# Editing a minibinder against a phage gp6-like head-tail connector protein

The target is a phage gp6-like head-tail connector protein from Eubacteriales.

Target sequence: MAEAVEIKKDELFKRFCRRIKKDITSLDDVDVLTLYDFLEDAERQVIRKAYPFGATEAKAAAALKEYSHVVINVADYIYSKDGAIGETQHTVAGVTRQYGGAGVPSDFFYDIIPEVGVL

Starting binder: QSPMEEFLEGLQEVKEKLLEMSIEALEEYQDGFEEFYEVQKKHPKDEEVIERLAEVLKAIAEALEIKRNQ

Predicted starting complex, target first:
């Protein structure tokens, strides 16, 4: 789909794919969208820690750039946790619970300095 | 004005936004920031970061108190 084509151009998404050792050119649209959902979940969690009370679009984008390494680490964790569950047990609807960000250890966010984003 | 004073001033101005959140959302916020706070206390990166997180948690607790009494 056109959306998947644009996602493949995103530099952070490219970094994520390299981190998890996926060849971006061999991903079908469903895979792209699924992996992008993991990346977006990681992004939301990083923004939440950096700006506990919300941020402008510009400040949110700046936080994602500053903490891109945290985003990649969290996305990798989310991805690995989802794959491990599906590999070793009966199929579970755990993806929905993971989508809400629950279960990511707070140690991942150690480098983040909280700010008030509206001033 | 120090960075901490700037943070506290900004925090005061956004407390109203916390009251717009549901109790469930605030409780989730509280849980996440409590864990984050504990990580920072174990391995202090910067004492000001710990102070900022303490103030964040205090603001969340105050908002919860207000909403639960409505």
């Amino acid at each position: 789909m056109a959306e998947a084509v644009e996602i493949k151009k995103d530099e952070l998404f490219k970094r994520f794919c390299r981190r998890i050792k996926k060849d971006i050119t061999s991903l079908d649209d469903v895979d792209v969208l699924t992996l992008y959902d993991f990346l977006e979940d990681a992004e939301r969690q990083v923004i939440r820690k950096a700006y506990p009370f919300g941020a402008t679009e510009a400040k949110a984008a700046a936080a994602l750039k500053e903490y891109s390494h945290v985003v990649i680490n969290v996305a990798d964790y989310i991805y690995s946790k989802d794959g491990a569950i599906g590999e070793t047990q009966h199929t579970v609807a755990g993806v929905t619970r993971q989508y809400g960000g629950a279960g990511v250890p707070s140690d991942f966010f150690y480098d983040i300095i909280p700010e008030v984003g509206v001033l | 004005q120090s960075p901490m004073e700037e943070f506290l001033e900004g925090l005061q101005e956004v407390k109203e936004k916390l009251l717009e959140m549901s109790i469930e959302a605030l409780e989730e916020y509280q849980d996440g920031f409590e864990e984050f706070y504990e990580v920072q206390k174990k391995h202090p990166k910067d004492e000001e970061v710990i102070e900022r997180l303490a103030e964040v948690l205090k603001a969340i607790a105050e908002a919860l108190e207000i909403k639960r009494n409505q």

All structures and binding effects here are computed predictions, not experimental measurements.

## Binder helices 1 and 2 and the following loop

Classify the effect of p.Phe7Met (helix 1) with p.Lys45Ser (loop) on binding as increased, decreased or unchanged. The starting binder has no reliable placement, so its contacts are unknown.

Prediction: Decreased. The mutant is also unplaced, leaving no structural explanation. Edits enter the parent sequence, the best design so far, only when a mutant improves on it.

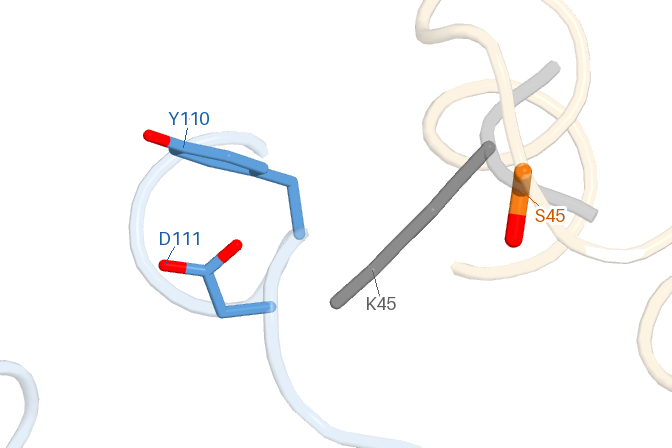
Binder edit p.Lys45Ser with target Tyr110 and Asp111, showing the old side chain gray, the new one orange and target residues blue. The close-ups each come from a single predicted structure, whose polar contacts are dashed; the text counts only contacts that most of the models share.

What's the binding verdict on p.Leu18Val (helix 1) with p.Tyr29Leu (helix 2), whose original contacts are likewise unknown?

Prediction: Unfavorable, with weaker binding expected. Both side chains shrink, but without a dependable complex the cause is unclear.

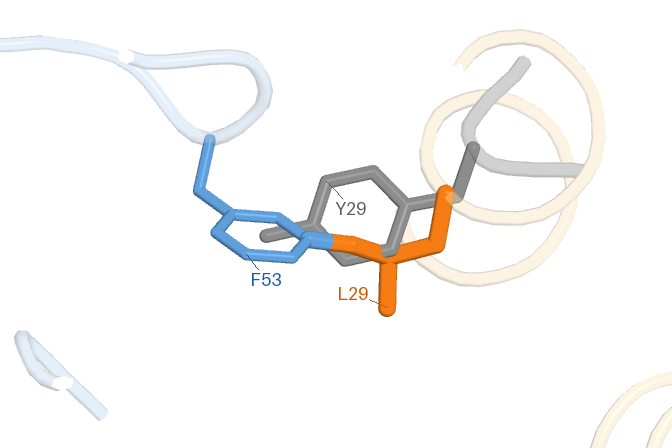
Edit p.Tyr29Leu with target Phe53, the old binder overlaid on the new pose.

Would p.Phe7Leu with p.Phe36Thr, removing aromatic rings from helices 1 and 2, likely compromise the binder's hold?

Prediction: Yes, the hold likely weakens. No trustworthy contacts are available to explain why.

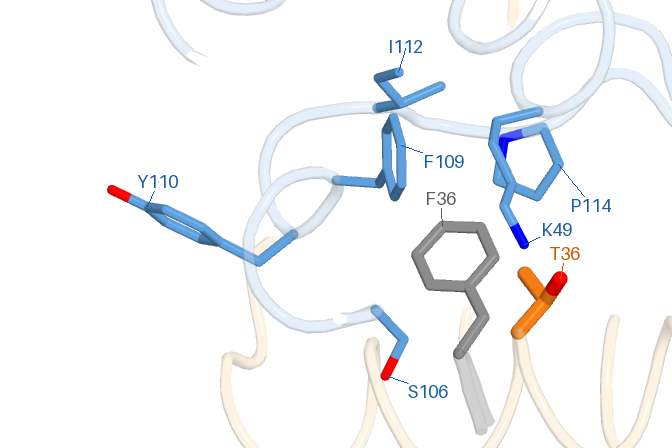
Edit p.Phe36Thr with target Lys49, Phe109 and Ile112.

Can p.Glu28Ile with p.Val39Ile, both in helix 2, be regarded as beneficial for engaging the target?

Prediction: Yes, it is beneficial, and this mutant becomes the parent sequence. A defined complex emerges, with binder Ile28 against target Val95, Thr96 and Tyr99, and binder Ile39 against target Ser106 and Asp107. Added nonpolar surface may help seat the helix, though neither edit is tested alone.

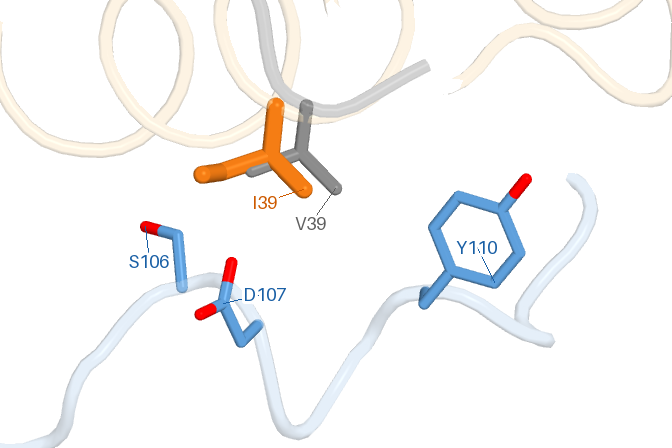
Edit p.Val39Ile with target Ser106, Asp107 and Tyr110.

## The target's C-terminal stretch

Binder Gly10 (helix 1) grazes target Val116 and Leu119, while binder Arg52 (helix 3) rests on target Pro114 and hydrogen-bonds to its backbone. Would you expect p.Gly10Lys with p.Arg52Gln to destabilise the complex?

Prediction: Yes, it is likely much less stable. The binder's placement becomes uncertain. This particular arrangement may depend on the arginine's hydrogen bond or lack room for lysine.

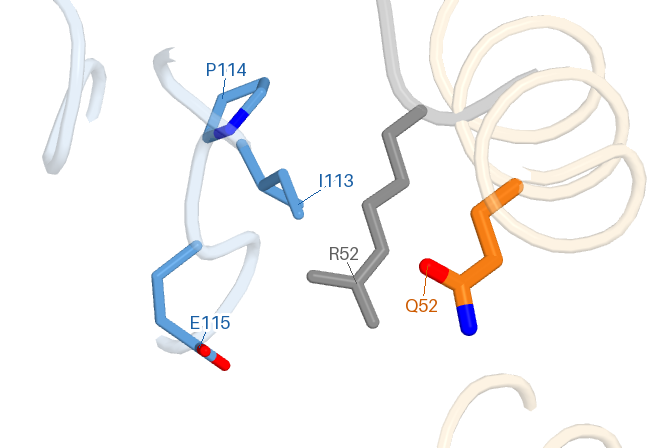
Edit p.Arg52Gln with target Ile113, Pro114 and Glu115.

Binder Val14 (helix 1) touches target Phe53, Val116 and Val118. Binder Tyr29 meets target Arg48, Pro52 and Tyr99, hydrogen-bonding to the proline's backbone. Is binding increased, decreased or unchanged by p.Val14His with p.Tyr29Ile?

Prediction: Greatly decreased, with no reliable complex. Polar histidine may suit the greasy patch poorly, and isoleucine lacks tyrosine's ring and hydroxyl.

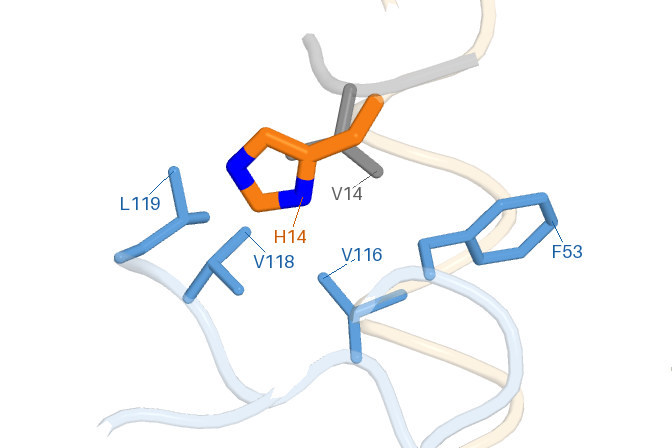
Edit p.Val14His overlaid on the parent pose, with target Phe53, Val116 and Val118.

## Binder helix 2 and the surface around target Pro52

Binder Phe33 (helix 2) lies against target Lys49 and Pro52, and binder Phe36 against target Lys49, Phe109 and Ile112. What's the verdict on p.Phe33Glu with p.Phe36Trp?

Prediction: Strongly unfavorable, and the modelled binder loses its defined position. Burying a charge may be costly, or tryptophan may be too bulky.

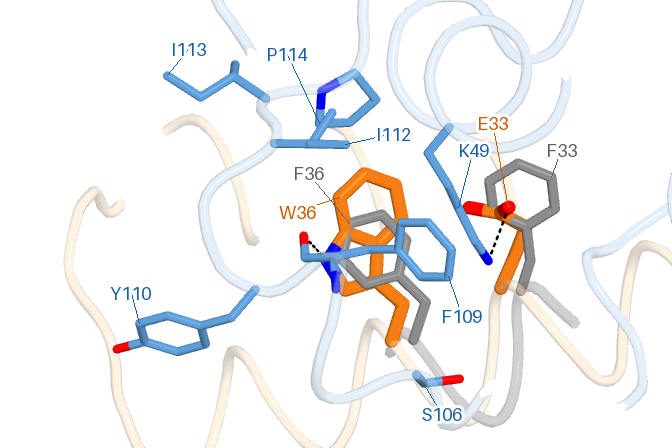
Edits p.Phe36Trp and p.Phe33Glu with target Lys49, Phe109 and Ile112.

Would p.Phe33Tyr with p.Phe36Gln, at those same contacts, likely compromise the hold?

Prediction: Yes, probably severely. No clear docking remains. Both edits put polar groups into largely nonpolar packing, where they may shed water without finding partners.

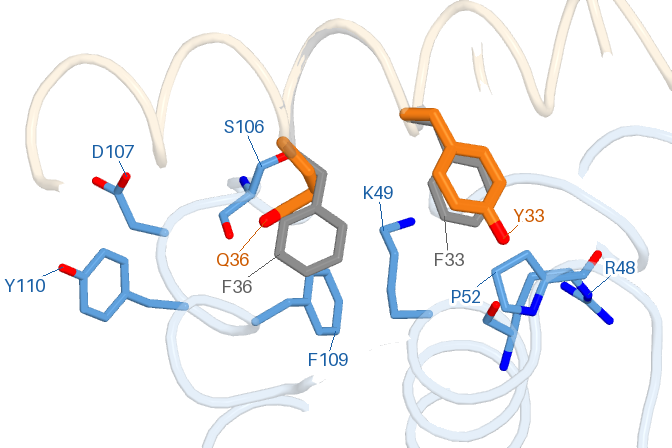
Edits p.Phe36Gln and p.Phe33Tyr overlaid on the parent pose, with target Lys49, Pro52 and Phe109.

Binder Ile28 contacts target Val95, Thr96 and Tyr99, while binder Tyr29 hydrogen-bonds to target Pro52. Can p.Ile28Leu with p.Tyr29Ile be regarded as beneficial?

Prediction: No, it is highly detrimental, leaving the placement unresolved. Both replacements are hydrophobic, so shape or the lost hydrogen bond probably matters.

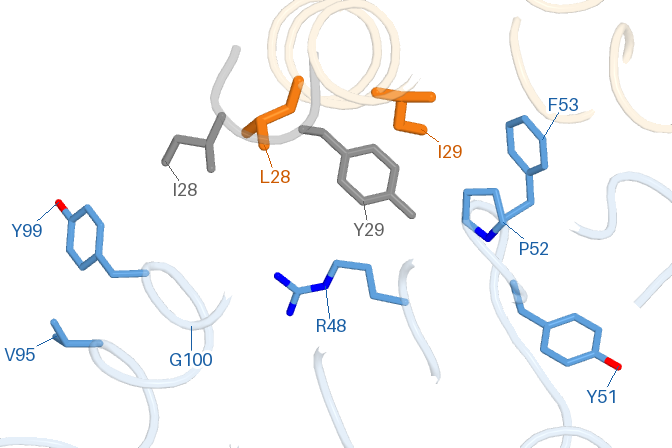
Edits p.Tyr29Ile and p.Ile28Leu with target Pro52, Val95 and Tyr99.

Binder Glu13 (helix 1) leans on target Leu119, and binder Ile28 on the patch around target Val95. Would you expect p.Glu13Asp with p.Ile28Lys to destabilise the complex?

Prediction: Yes, likely by a wide margin, and contacts can no longer be assigned. Aspartate may fall short of the leucine, while lysine brings charge to a mostly nonpolar patch.

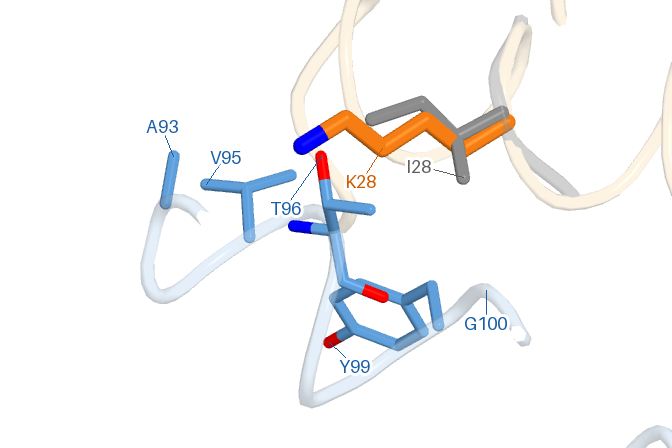
Edit p.Ile28Lys overlaid on the parent pose, with target Val95, Thr96 and Tyr99.

Binder Tyr29 meets target Arg48, Pro52 and Tyr99, and binder Ala59 (helix 3) touches target Phe53. How would you classify the binding effect of p.Tyr29Ile with p.Ala59Tyr?

Prediction: Sharply decreased, without a credible pose. Every mutant carrying p.Tyr29Ile fares badly, suggesting that the original tyrosine matters, although crowding at binder position 59 could contribute.

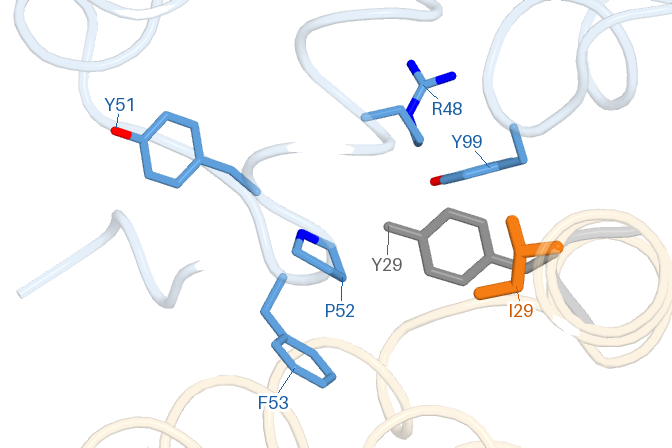
Edit p.Tyr29Ile overlaid on the parent pose, with target Arg48, Pro52 and Tyr99.

Binder Ile28 sits by target Val95, while binder His43, in the loop, touches target Tyr110 and hydrogen-bonds to it through its own backbone. What's the verdict on p.Ile28Leu with p.His43Arg?

Prediction: Unfavorable, with weaker expected binding and doubtful placement. Leucine's different branching or arginine's length may disturb the fit.

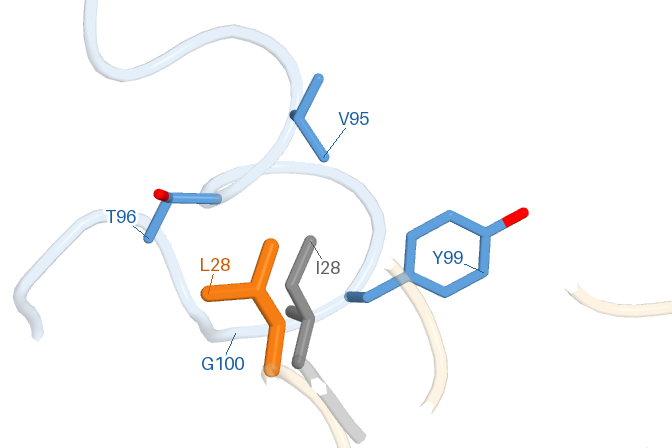
Edit p.Ile28Leu with target Val95, Thr96 and Tyr99.

## The surface around target Pro114

Binder Phe36 contacts target Lys49, Phe109 and Ile112, and binder Arg52 hydrogen-bonds to the backbone of target Pro114. Would p.Phe36Leu with p.Arg52Gln likely compromise the hold?

Prediction: Unlikely; the hold would probably tighten greatly. Both edits join the parent sequence. The binder shifts, setting Leu36 against target Lys49, Pro52 and Pro114, and Gln52 against target Val116. Binder Tyr29 and Phe33 now reach target Phe53, and binder Glu35 forms a salt bridge with target Lys49. Binder Phe7, Leu11 and Glu13 release target Glu115, Phe53 and Leu119, respectively.

Smaller but still hydrophobic, leucine may let helix 2 settle better. Because p.Arg52Gln also appears in an earlier losing mutant, the combination seems to matter.

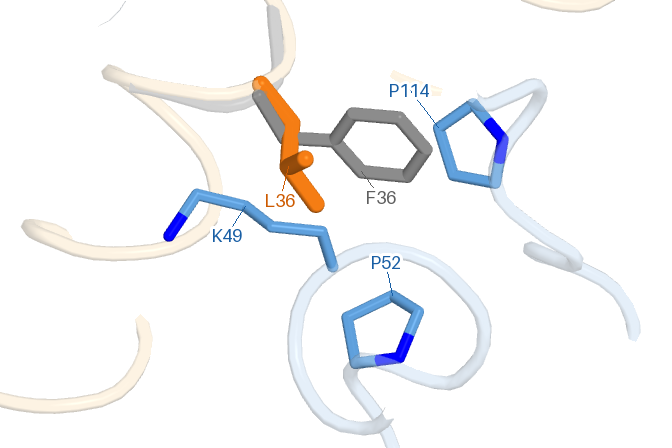
Edit p.Phe36Leu with target Lys49, Pro52 and Pro114, the old binder overlaid on the new pose.

Binder Phe7 now covers target Val116 and Gly117, and binder Leu36 meets target Lys49, Pro52 and Pro114. Can p.Phe7Leu with p.Leu36Ile be regarded as beneficial?

Prediction: No, it is very detrimental, and the docking becomes ambiguous. Isoleucine's branch near the backbone may fit poorly, or helix 1 may need its aromatic ring.

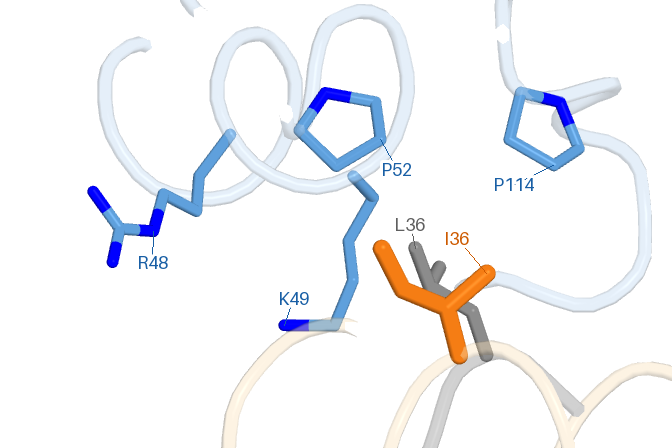
Edit p.Leu36Ile with target Lys49, Pro52 and Pro114.

Binder Ile39 nestles against target Ser106, Phe109 and Tyr110, and binder His43 touches that same tyrosine. Would you expect p.Ile39Lys with p.His43Asn to destabilise the complex?

Prediction: Yes, probably drastically, with no settled arrangement remaining. A charged lysine and a small amide plausibly cover this aromatic patch poorly.

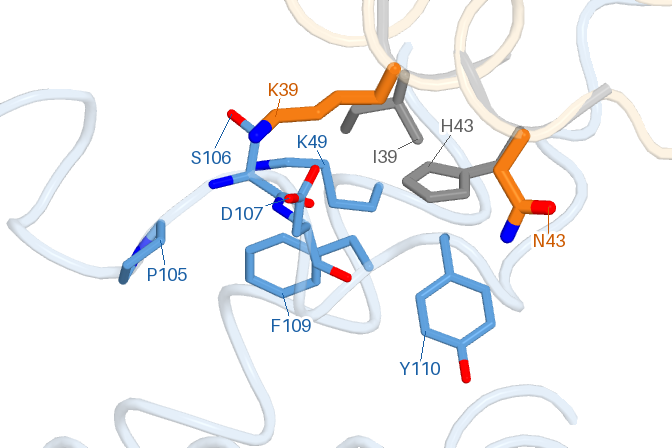
Edits p.Ile39Lys and p.His43Asn overlaid on the parent pose, with target Ser106, Phe109 and Tyr110.

Binder Gln40 (helix 2) hydrogen-bonds to the backbone of target Ile112 and touches target Pro114. Binder Leu53 (helix 3) meets target Val116. Is binding increased, decreased or unchanged by p.Gln40Glu with p.Leu53Phe?

Prediction: Greatly decreased, and the binder cannot be placed reliably. Glutamate lacks glutamine's hydrogen-bond donor, which may break the backbone link, while phenylalanine may crowd the valine.

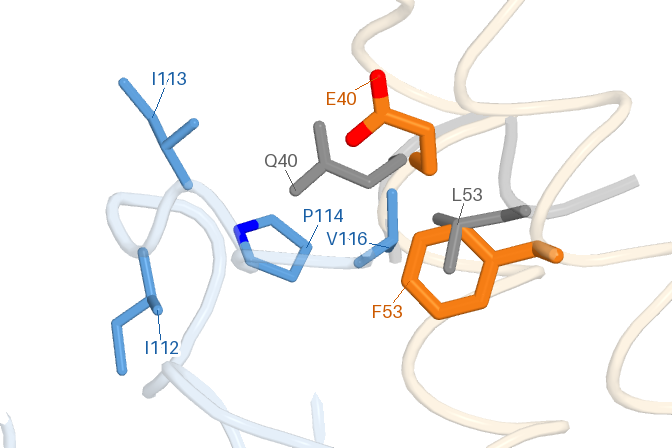
Edits p.Gln40Glu and p.Leu53Phe with target Ile112, Pro114 and Val116.

## The flanks of the interface

Binder Lys42 (helix 2) forms a salt bridge with target Asp107, and binder Leu53 touches target Val116. What's the verdict on p.Lys42Thr with p.Leu53Ile?

Prediction: Unfavorable, with weaker computed binding. Binder Ile53 still reaches target Val116, but the threonine makes no lasting contact, so the missing salt bridge is the likelier cause.

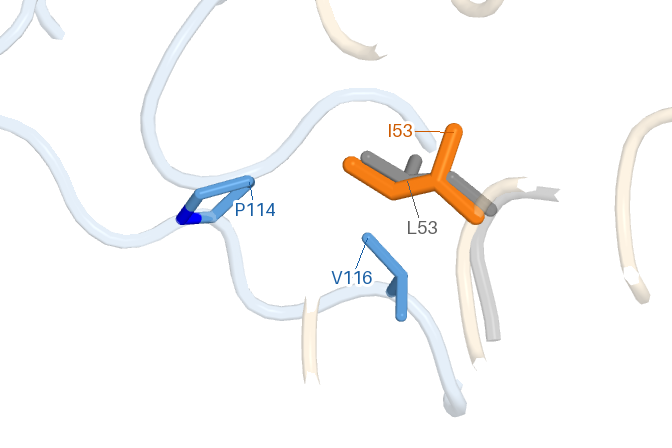
Edit p.Leu53Ile with target Pro114 and Val116.

Binder Gly10 only brushes target Val118, while binder Val14 contacts target Phe53 and Val118. Would p.Gly10Lys with p.Val14Ile likely compromise the hold?

Prediction: Unlikely; a much tighter hold is expected, and both edits are kept. Binder Ile14 lies against target Phe53 and Leu119, binder Glu13 regains target Leu119, and binder Lys10 just skims target Gly117. Isoleucine may fill the space better, and replacing flexible glycine may steady helix 1, but their contributions cannot be separated.

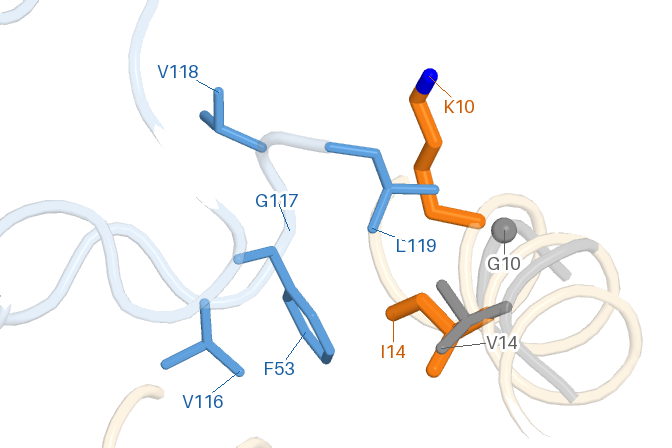
Edits p.Val14Ile and p.Gly10Lys with target Phe53, Gly117 and Leu119.

## The whole interface

The best design, predicted to bind far better than the start, carries p.Gly10Lys, p.Val14Ile, p.Glu28Ile, p.Phe36Leu, p.Val39Ile and p.Arg52Gln.

Final binder: QSPMEEFLEKLQEIKEKLLEMSIEALEIYQDGFEELYEIQKKHPKDEEVIEQLAEVLKAIAEALEIKRNQ

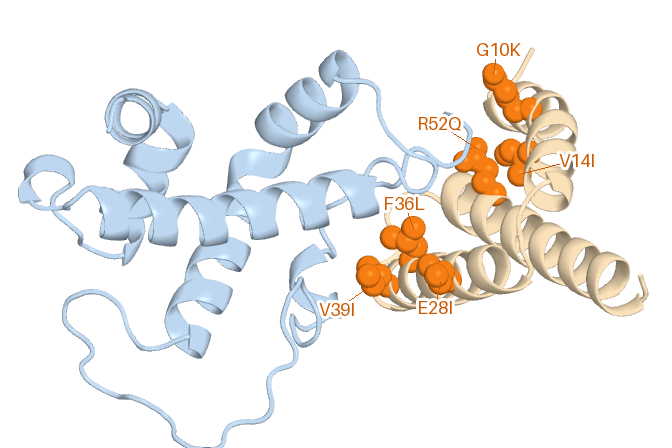
The final complex, with the target pale blue, the binder pale orange and side chains differing from the start as orange spheres.

The predictions favor a closely fitted hydrophobic centre: binder Tyr29, Phe33 and Ile14 around target Phe53, binder Leu36 against target Pro52 and Pro114, and binder Ile39 against target Phe109 and Tyr110. Binder Phe7 and Leu53 extend this cover to target Val116.

They also favor matched polar partners. Binder Glu35, Lys42 and Lys45 pair with target Lys49, Asp107 and Asp111, respectively, and binder Gln40 hydrogen-bonds to the backbone of target Ile112.

Since all edits come in pairs, lessons about single residues remain inferences. The predictions disfavor binders that put charge on nonpolar patches, give up Tyr29, Gln40 or Lys42, or carry a polar, oversized or beta-branched side chain at position 36.